User: The target is VapC, a bacterial ribonuclease, and the binder is a 63-residue miniprotein.

Target sequence: MGALVDVNVLVALMHARHVHSARAVRWLAGHDEPGAIAVCRVSQMGALRILTHPSAMKEEVKSASEFWDGWQRLIEDDRFALVGEPAGLESAWRTLTAALPKGKPAETDCYLAAFAIAGKHSLVSFDQGLRRFAGLELVTPL

Starting binder: MSEEERRRERLWERILEEAREAGFDIDDPIELEFLKLLSILLPPDESDETIRKILDEWKRANQ

Structure prediction before any mutation:
Amino acid sequence: MGALVDVNVLVALMHARHVHSARAVRWLAGHDEPGAIAVCRVSQMGALRILTHPSAMKEEVKSASEFWDGWQRLIEDDRFALVGEPAGLESAWRTLTAALPKGKPAETDCYLAAFAIAGKHSLVSFDQGLRRFAGLELVTPL
Amino acid sequence: MSEEERRRERLWERILEEAREAGFDIDDPIELEFLKLLSILLPPDESDETIRKILDEWKRANQ
């Protein structure tokens, strides 16, 4: 199965001035197979939210139209595939969220980890804290 | 070819020229990957000054 990118890696790929752009690009350059890079809807939605939000992007904020133009061009590269939810996702997601400390929500992190576990993807992220999820194969771009 | 496609082709050519001046090596697969990604992400009417600023920043971060 392809490597599933989380929100922060997708943003770093879609924002040339991101502090981690070079790390994301170096990781991307190591892949040449069709469908090697999996994106789920939640990561796409997260990237849309961040890239169009002034508090995150300041003067580099994108309009929604600019986001969709960039997205369309990105997925014309056949290494990228938008993938649907795997069987067993909700069960894994419930398990991971039930283990979260009270008052410390991480539902999106749990969703992405559950997606990767149930779909047998590695999850690609800059966030080392994701190692806390049992059963997750985490890849951190160098 | 549409006007948008012509603007994108001109953008790619402008990126390549600025990259050459910024010391990019198009035979380096990582640097080429960045240049291709940049051509996808930038608006077609982005200024040469902004293109060069991005390239210089990226080179510094990647070294």
């Amino acid at each position: 199965m392809g490597a599933l990118v989380d929100v922060n890696v997708l943003v770093a790929l879609m924002h040339a001035r991101h502090v981690h752009s070079a790390r994301a690009v170096r990781w991307l350059a190591g892949h040449d197979e069709p469908g090697a890079i999996a994106v789920c809807r939640v990561s796409q939605m997260g990237a849309l939210r961040i890239l169009t939000h002034p508090s995150a992007m300041k003067e580099e904020v994108k309009s929604a139209s600019e986001f969709w133009d960039g997205w369309q061009r990105l997925i014309e590269d056949d290494r990228f595939a938008l993938v649907g939810e795997p069987a067993g996702l909700e069960s894994a997601w419930r398990t991971l969220t039930a283990a979260l400390p009270k008052g410390k929500p991480a539902e999106t992190d749990c969703y992405l980890a559950a997606f990767a576990i149930a779909g047998k993807h590695s999850l690609v992220s800059f966030d080392q804290g994701l190692r806390r999820f049992a059963g997750l194969e985490l890849v951190t771009p160098l | 070819m549409s006007e948008e496609e012509r603007r994108r082709e001109r953008l790619w050519e402008r990126i390549l020229e600025e990259a050459r001046e910024a010391g990019f090596d198009i035979d380096d697969p990582i640097e080429l990957e960045f240049l291709k990604l940049l051509s996808i992400l930038l608006p077609p009417d982005e200024s040469d000054e902004t293109i060069r600023k991005i390239l210089d920043e990226w080179k510094r971060a990647n070294q």

What is the site like?

Advisor: It is mostly helical, with the target's hydrophobic L13, M14, V25 and L28 bordered by R17, R26, R73 and R79. The binder covers it mainly with its second and third helices. All structures and effects here are computed, not measured, with each effect derived by comparing modelled interfaces.

User: Each round replaces binder residues in the reference, the best design so far. Does predicted binding rise after W58L?

Advisor: No, it falls. In the binder's third helix, W58 hydrogen-bonds to the target's S21 and rests on A22 and V25. With leucine there is no reliable placement, perhaps because it covers less of that patch than a ring.

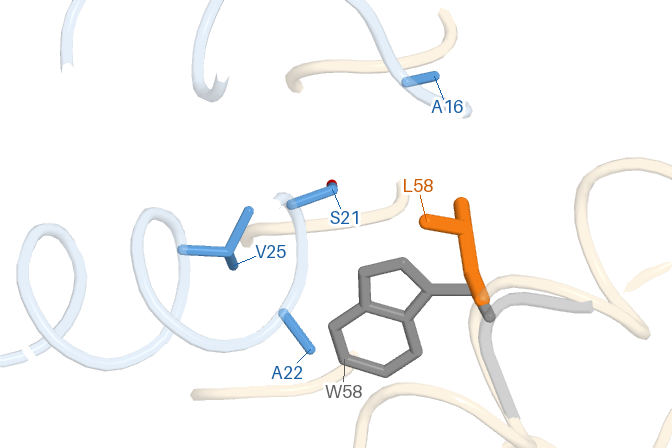
W58L overlaid on the reference pose near the target's A16, S21, A22 and V25, with the old side chain gray, the new one orange and target residues blue. Only one of the repeated predictions is pictured each time, with dashes for its possible hydrogen bonds; a bond that most other predictions lack is treated as absent in the text.

User: Up, down or flat for R8F?

Advisor: Down, in the prediction. R8, in the first helix, lies against the target's R73 despite their shared charge. Phenylalanine removes that repulsion, yet the binding mode becomes uncertain. The contacts don't explain why.

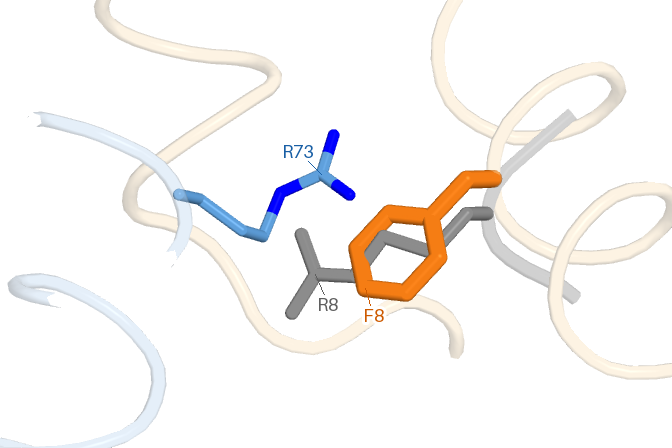
R8F beside the target's R73.

User: What happens if we go with E33W?

Advisor: Predicted binding gets weaker. E33, in the second helix, sits near the target's like-charged D77, but salt-bridges to R79 and lies along V25, L28 and A29. Bulky, neutral tryptophan cannot form that bridge, which may be why docking becomes unreliable.

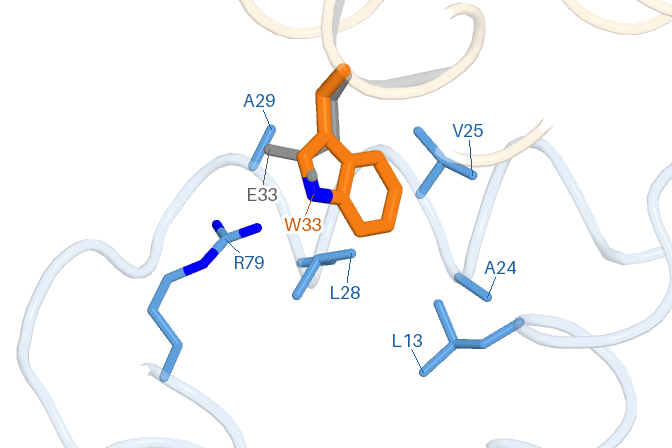
E33W overlaid on the reference pose near the target's V25, L28, A29 and R79.

User: What is the impact of E33Y, L37F, I40R and L41S together?

Advisor: Predicted binding strength decreases, with no dependable pose. Besides E33's bridge, this alters the second helix's hydrophobic face, where L37, I40 and L41 meet the target's L13, R73 and M14, respectively. No single replacement can be blamed.

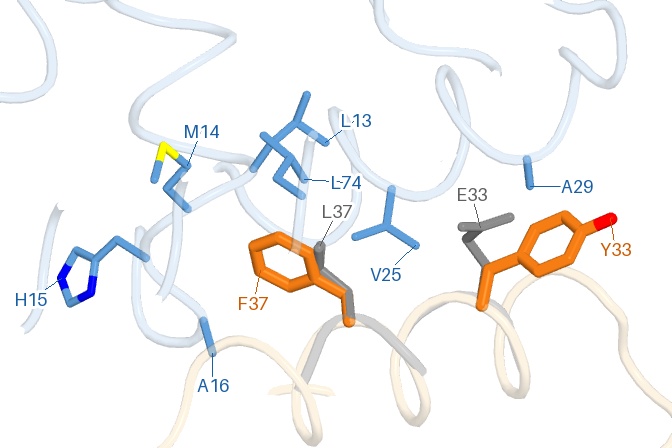
E33Y and L37F overlaid on the reference pose near the target's L13, A16, V25 and A29.

User: Is L41F a gain-of-affinity replacement?

Advisor: Yes, predicted affinity improves greatly. Leucine packs on the target's M14 alone. Phenylalanine also reaches G70 and L74, and its backbone hydrogen-bonds to the target's K62. The binder's L37 gains contact with L28 too. The ring probably fills space left open beside glycine, which has no side chain. This becomes the reference.

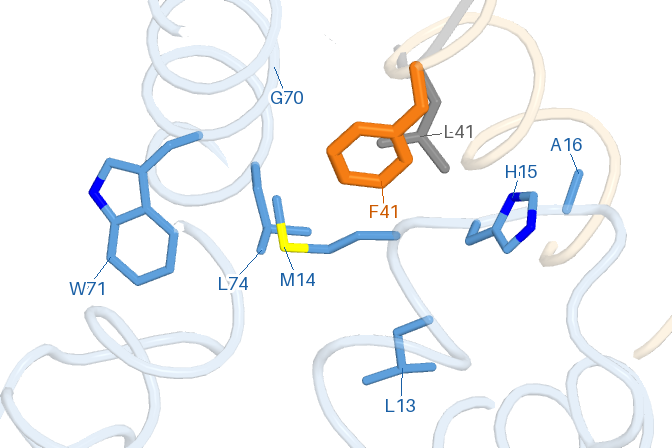
L41F among the target's M14, G70, W71 and L74.

User: With E33L, L38I, A61M and N62G, does the binder hold on as well as before?

Advisor: No, it is predicted to hold far less well, and its position is unresolved. The binder's L38 and A61 only graze the target, but E33L removes the charge that pairs with the target's R79, and N62G the side chain near R26, its hydrogen-bond partner. Either loss could contribute.

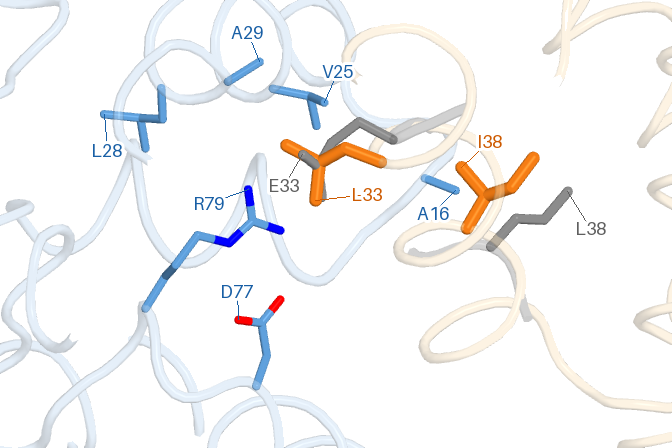
E33L and L38I near the target's A16, V25, L28 and R79.

User: Does binding rise after E33D, I54W, A61W and N62E?

Advisor: No, the prediction falls sharply, without a trustworthy pose. Aspartate keeps the charge but has less reach toward the target's R79. The tryptophans add bulk near R17 and A22, and N62E alters R26's partner. These effects cannot be separated.

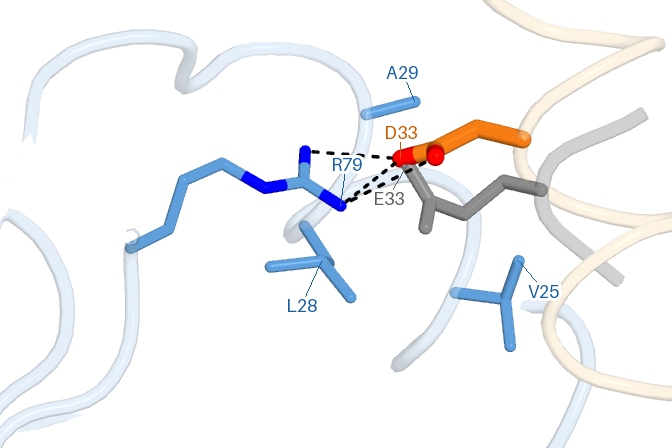
E33D near the target's V25, L28, A29 and R79.

User: Up, down or flat for P44A?

Advisor: Up, as modelled. Neither proline nor alanine at this binder loop position steadily touches the target, and the binder's R8 stops packing on R73. The contacts don't account for the gain, though a freer loop might help. P44A joins the reference.

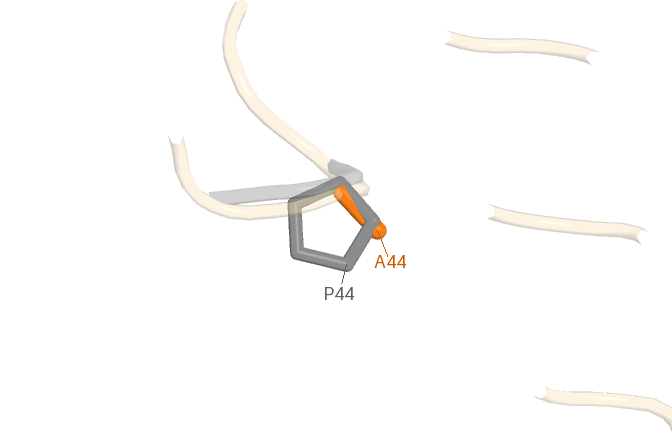
P44A, with no target residue close enough to draw.

User: What happens with I30V, S39A, L55A and W58F?

Advisor: Predicted binding improves, and all four carry forward. V30 keeps contact with the target's R26 and adds A29, A39 brushes R73, and A55 makes no lasting contact. F58 still covers A22 and V25 without the hydrogen bond to S21, suggesting the ring matters more than that bond. The binder's R8 returns to R73, and I40 gains L74. Credit belongs to the set.

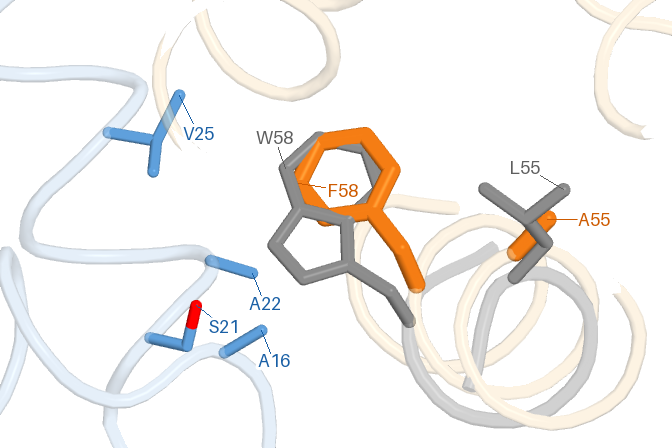
W58F and L55A, with the target's A16, S21, A22 and V25.

User: What is the impact of R8L, L38H, I40M and F41W?

Advisor: Predicted binding strength drops steeply. L8 still touches the target's R73, H38 meets A16, M40 adds M14 and G70, and W41 reaches L51 and F67. But the binder shifts, losing its contacts from V30 to A29, F34 to A16 and L37 to L28, and bringing like charges together, including its K36 and the target's R79. These costs may outweigh the new contacts.

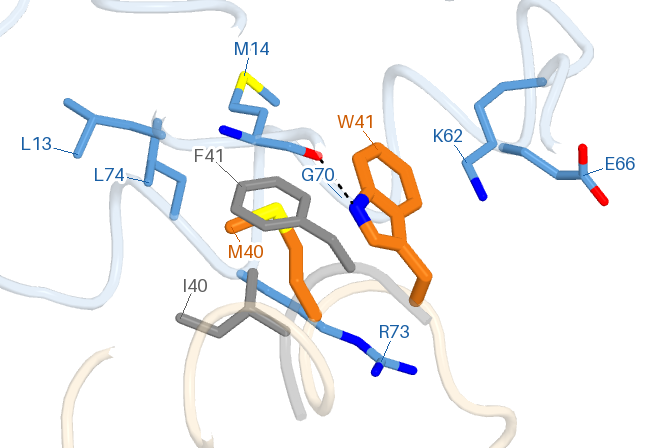
F41W and I40M near the target's M14, K62, G70, R73 and L74.

User: Is I54L a gain-of-affinity replacement?

Advisor: No, predicted affinity is about unchanged. In the third helix, the similarly sized leucine keeps isoleucine's contact with the target's R17 and adds A16, to no clear benefit. The reference keeps I54.

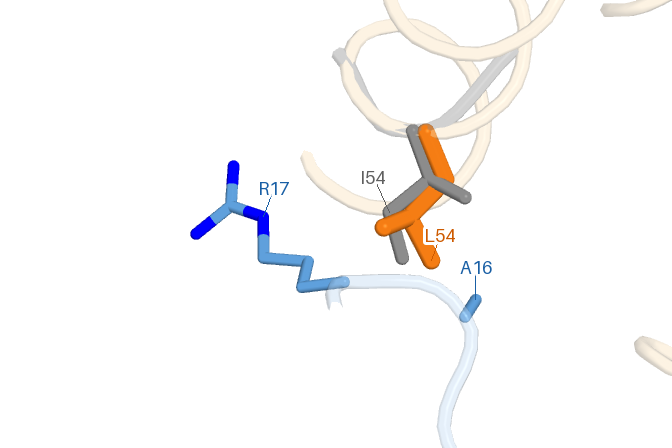
I54L beside the target's A16 and R17.

User: Does a variant with F34Y, L37Q, L38F and F58R hold on as well?

Advisor: No, its predicted hold is much weaker. Y34 trades the target's A16 for A22, while F38 scarcely touches A16. Q37 and R58 hydrogen-bond to S21 and the target's backbone, but give up packing on L28, A22 and V25. The binder moves, and its I40 stops packing on R73 and L74. Polar bonds seem a poor exchange for hydrophobic coverage here.

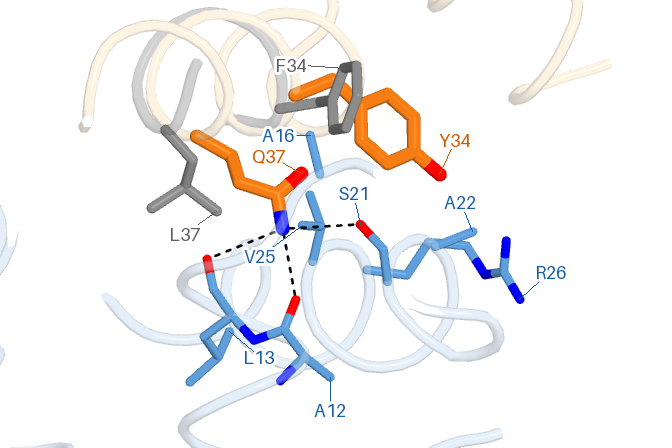
L37Q and F34Y near the target's L13, A16, S21, A22 and V25.

User: Does binding rise after L37P?

Advisor: No, it is predicted to fall heavily, with no clear docking. L37 rests on the target's L28 from the middle of the second helix. Proline lacks both leucine's reach and a backbone NH, so it probably distorts that helix.

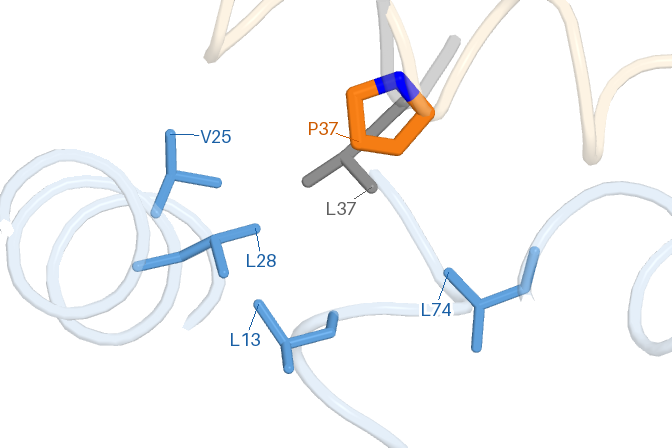
L37P overlaid on the reference pose near the target's L13, V25, L28 and L74.

User: Up, down or flat for I54W?

Advisor: Down, by prediction. Tryptophan keeps the target's R17 and adds A16, just as leucine does, so the contacts alone don't explain the loss. Its bulk may fit poorly against this loop.

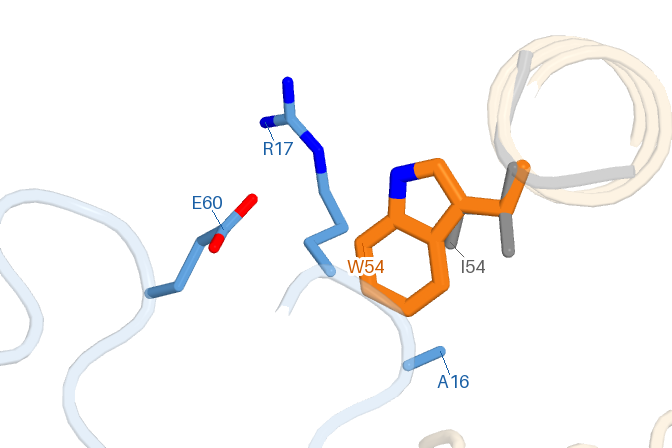
I54W near the target's A16, R17 and E60.

User: What happens if we go with F41N?

Advisor: Predicted binding gets much weaker. Asparagine retains the target's M14 and the backbone bond to K62, and even hydrogen-bonds to L13's backbone. However, it loses G70 and L74, the packing that apparently makes phenylalanine valuable.

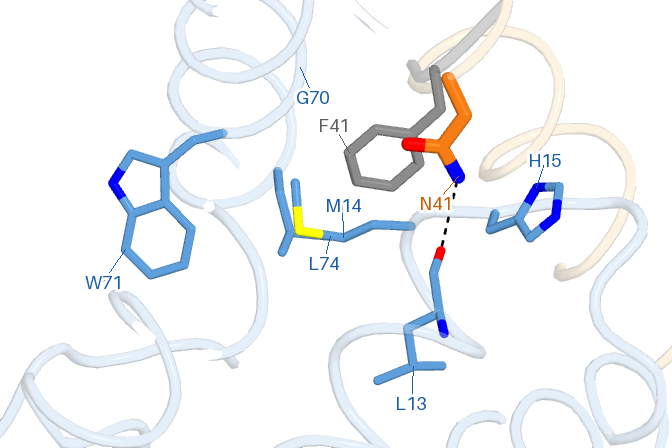
F41N among the target's L13, M14, G70 and L74.

User: What is the impact of E33Y alone?

Advisor: Predicted binding strength decreases greatly, and the pose becomes doubtful. Like tryptophan, tyrosine puts a neutral ring where glutamate pairs with the target's R79 and fits along V25, L28 and A29. Both charge and shape may matter.

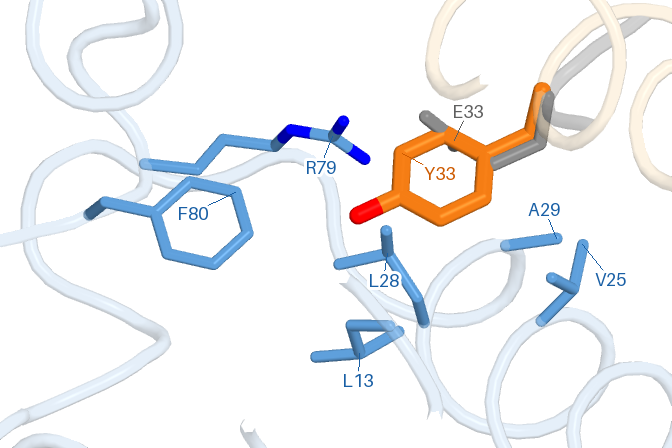
E33Y overlaid on the reference pose near the target's V25, L28, A29 and R79.

User: Is F41G a gain-of-affinity replacement?

Advisor: No, it greatly reduces predicted affinity, leaving no convincing placement. Glycine offers no side chain to the target's M14, G70 and L74, and may also loosen the binder's helix.

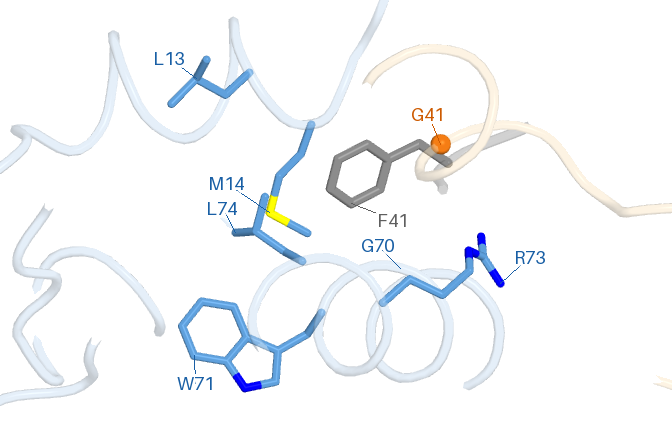
F41G near the target's M14, G70 and L74.

User: With V30W, F41D, F58Y and A61L, does the binder hold on as well?

Advisor: No, it is expected to hold far less well, and no firm pose emerges. F41D puts a charge against the target's hydrophobic M14 and L74, a plausible cause. The others add bulk around A22, V25, R26 and A29, so the blame cannot be assigned.

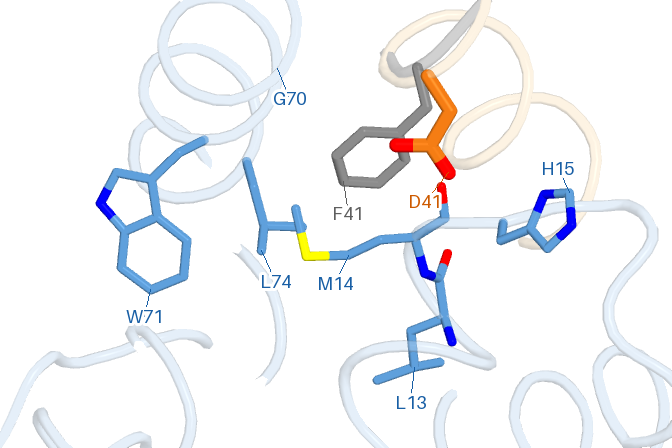
F41D overlaid on the reference pose near the target's M14, G70 and L74.

User: Which design is best overall?

Advisor: The one carrying I30V, S39A, L41F, P44A, L55A and W58F. It has a confidently modelled interface and is predicted to bind far better than the start.

Its sequence: MSEEERRRERLWERILEEAREAGFDIDDPVELEFLKLLAIFLPADESDETIRKIADEFKRANQ

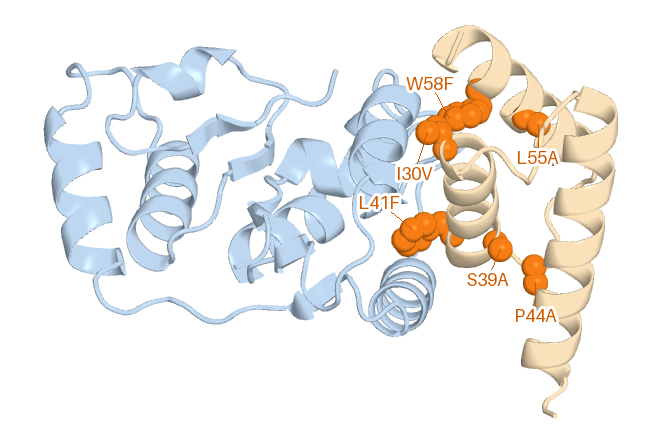
The whole final complex, with the target pale blue, the binder pale orange and side chains that differ from the start as orange spheres.

User: What does this target want from a binder?

Advisor: The predictions most clearly favor phenylalanine at binder position 41, against the target's M14, G70 and L74, and glutamate at 33, paired with R79. They also favor an aromatic ring at 58 over A22 and V25, isoleucine or leucine at 54 beside R17, alanine over proline at 44, and arginine over phenylalanine at 8.

The best design completes its hydrophobic face with V30, F34, L37 and I40, while its E57 salt-bridges to the target's R17 and its N62 hydrogen-bonds to R26, though most of these are never varied alone.

The predictions argue against small or polar residues at 41, rings at 33, proline at 37 and tryptophan at 54. They also disfavor combinations that gain new contacts while shifting the binder away from its existing hydrophobic packing.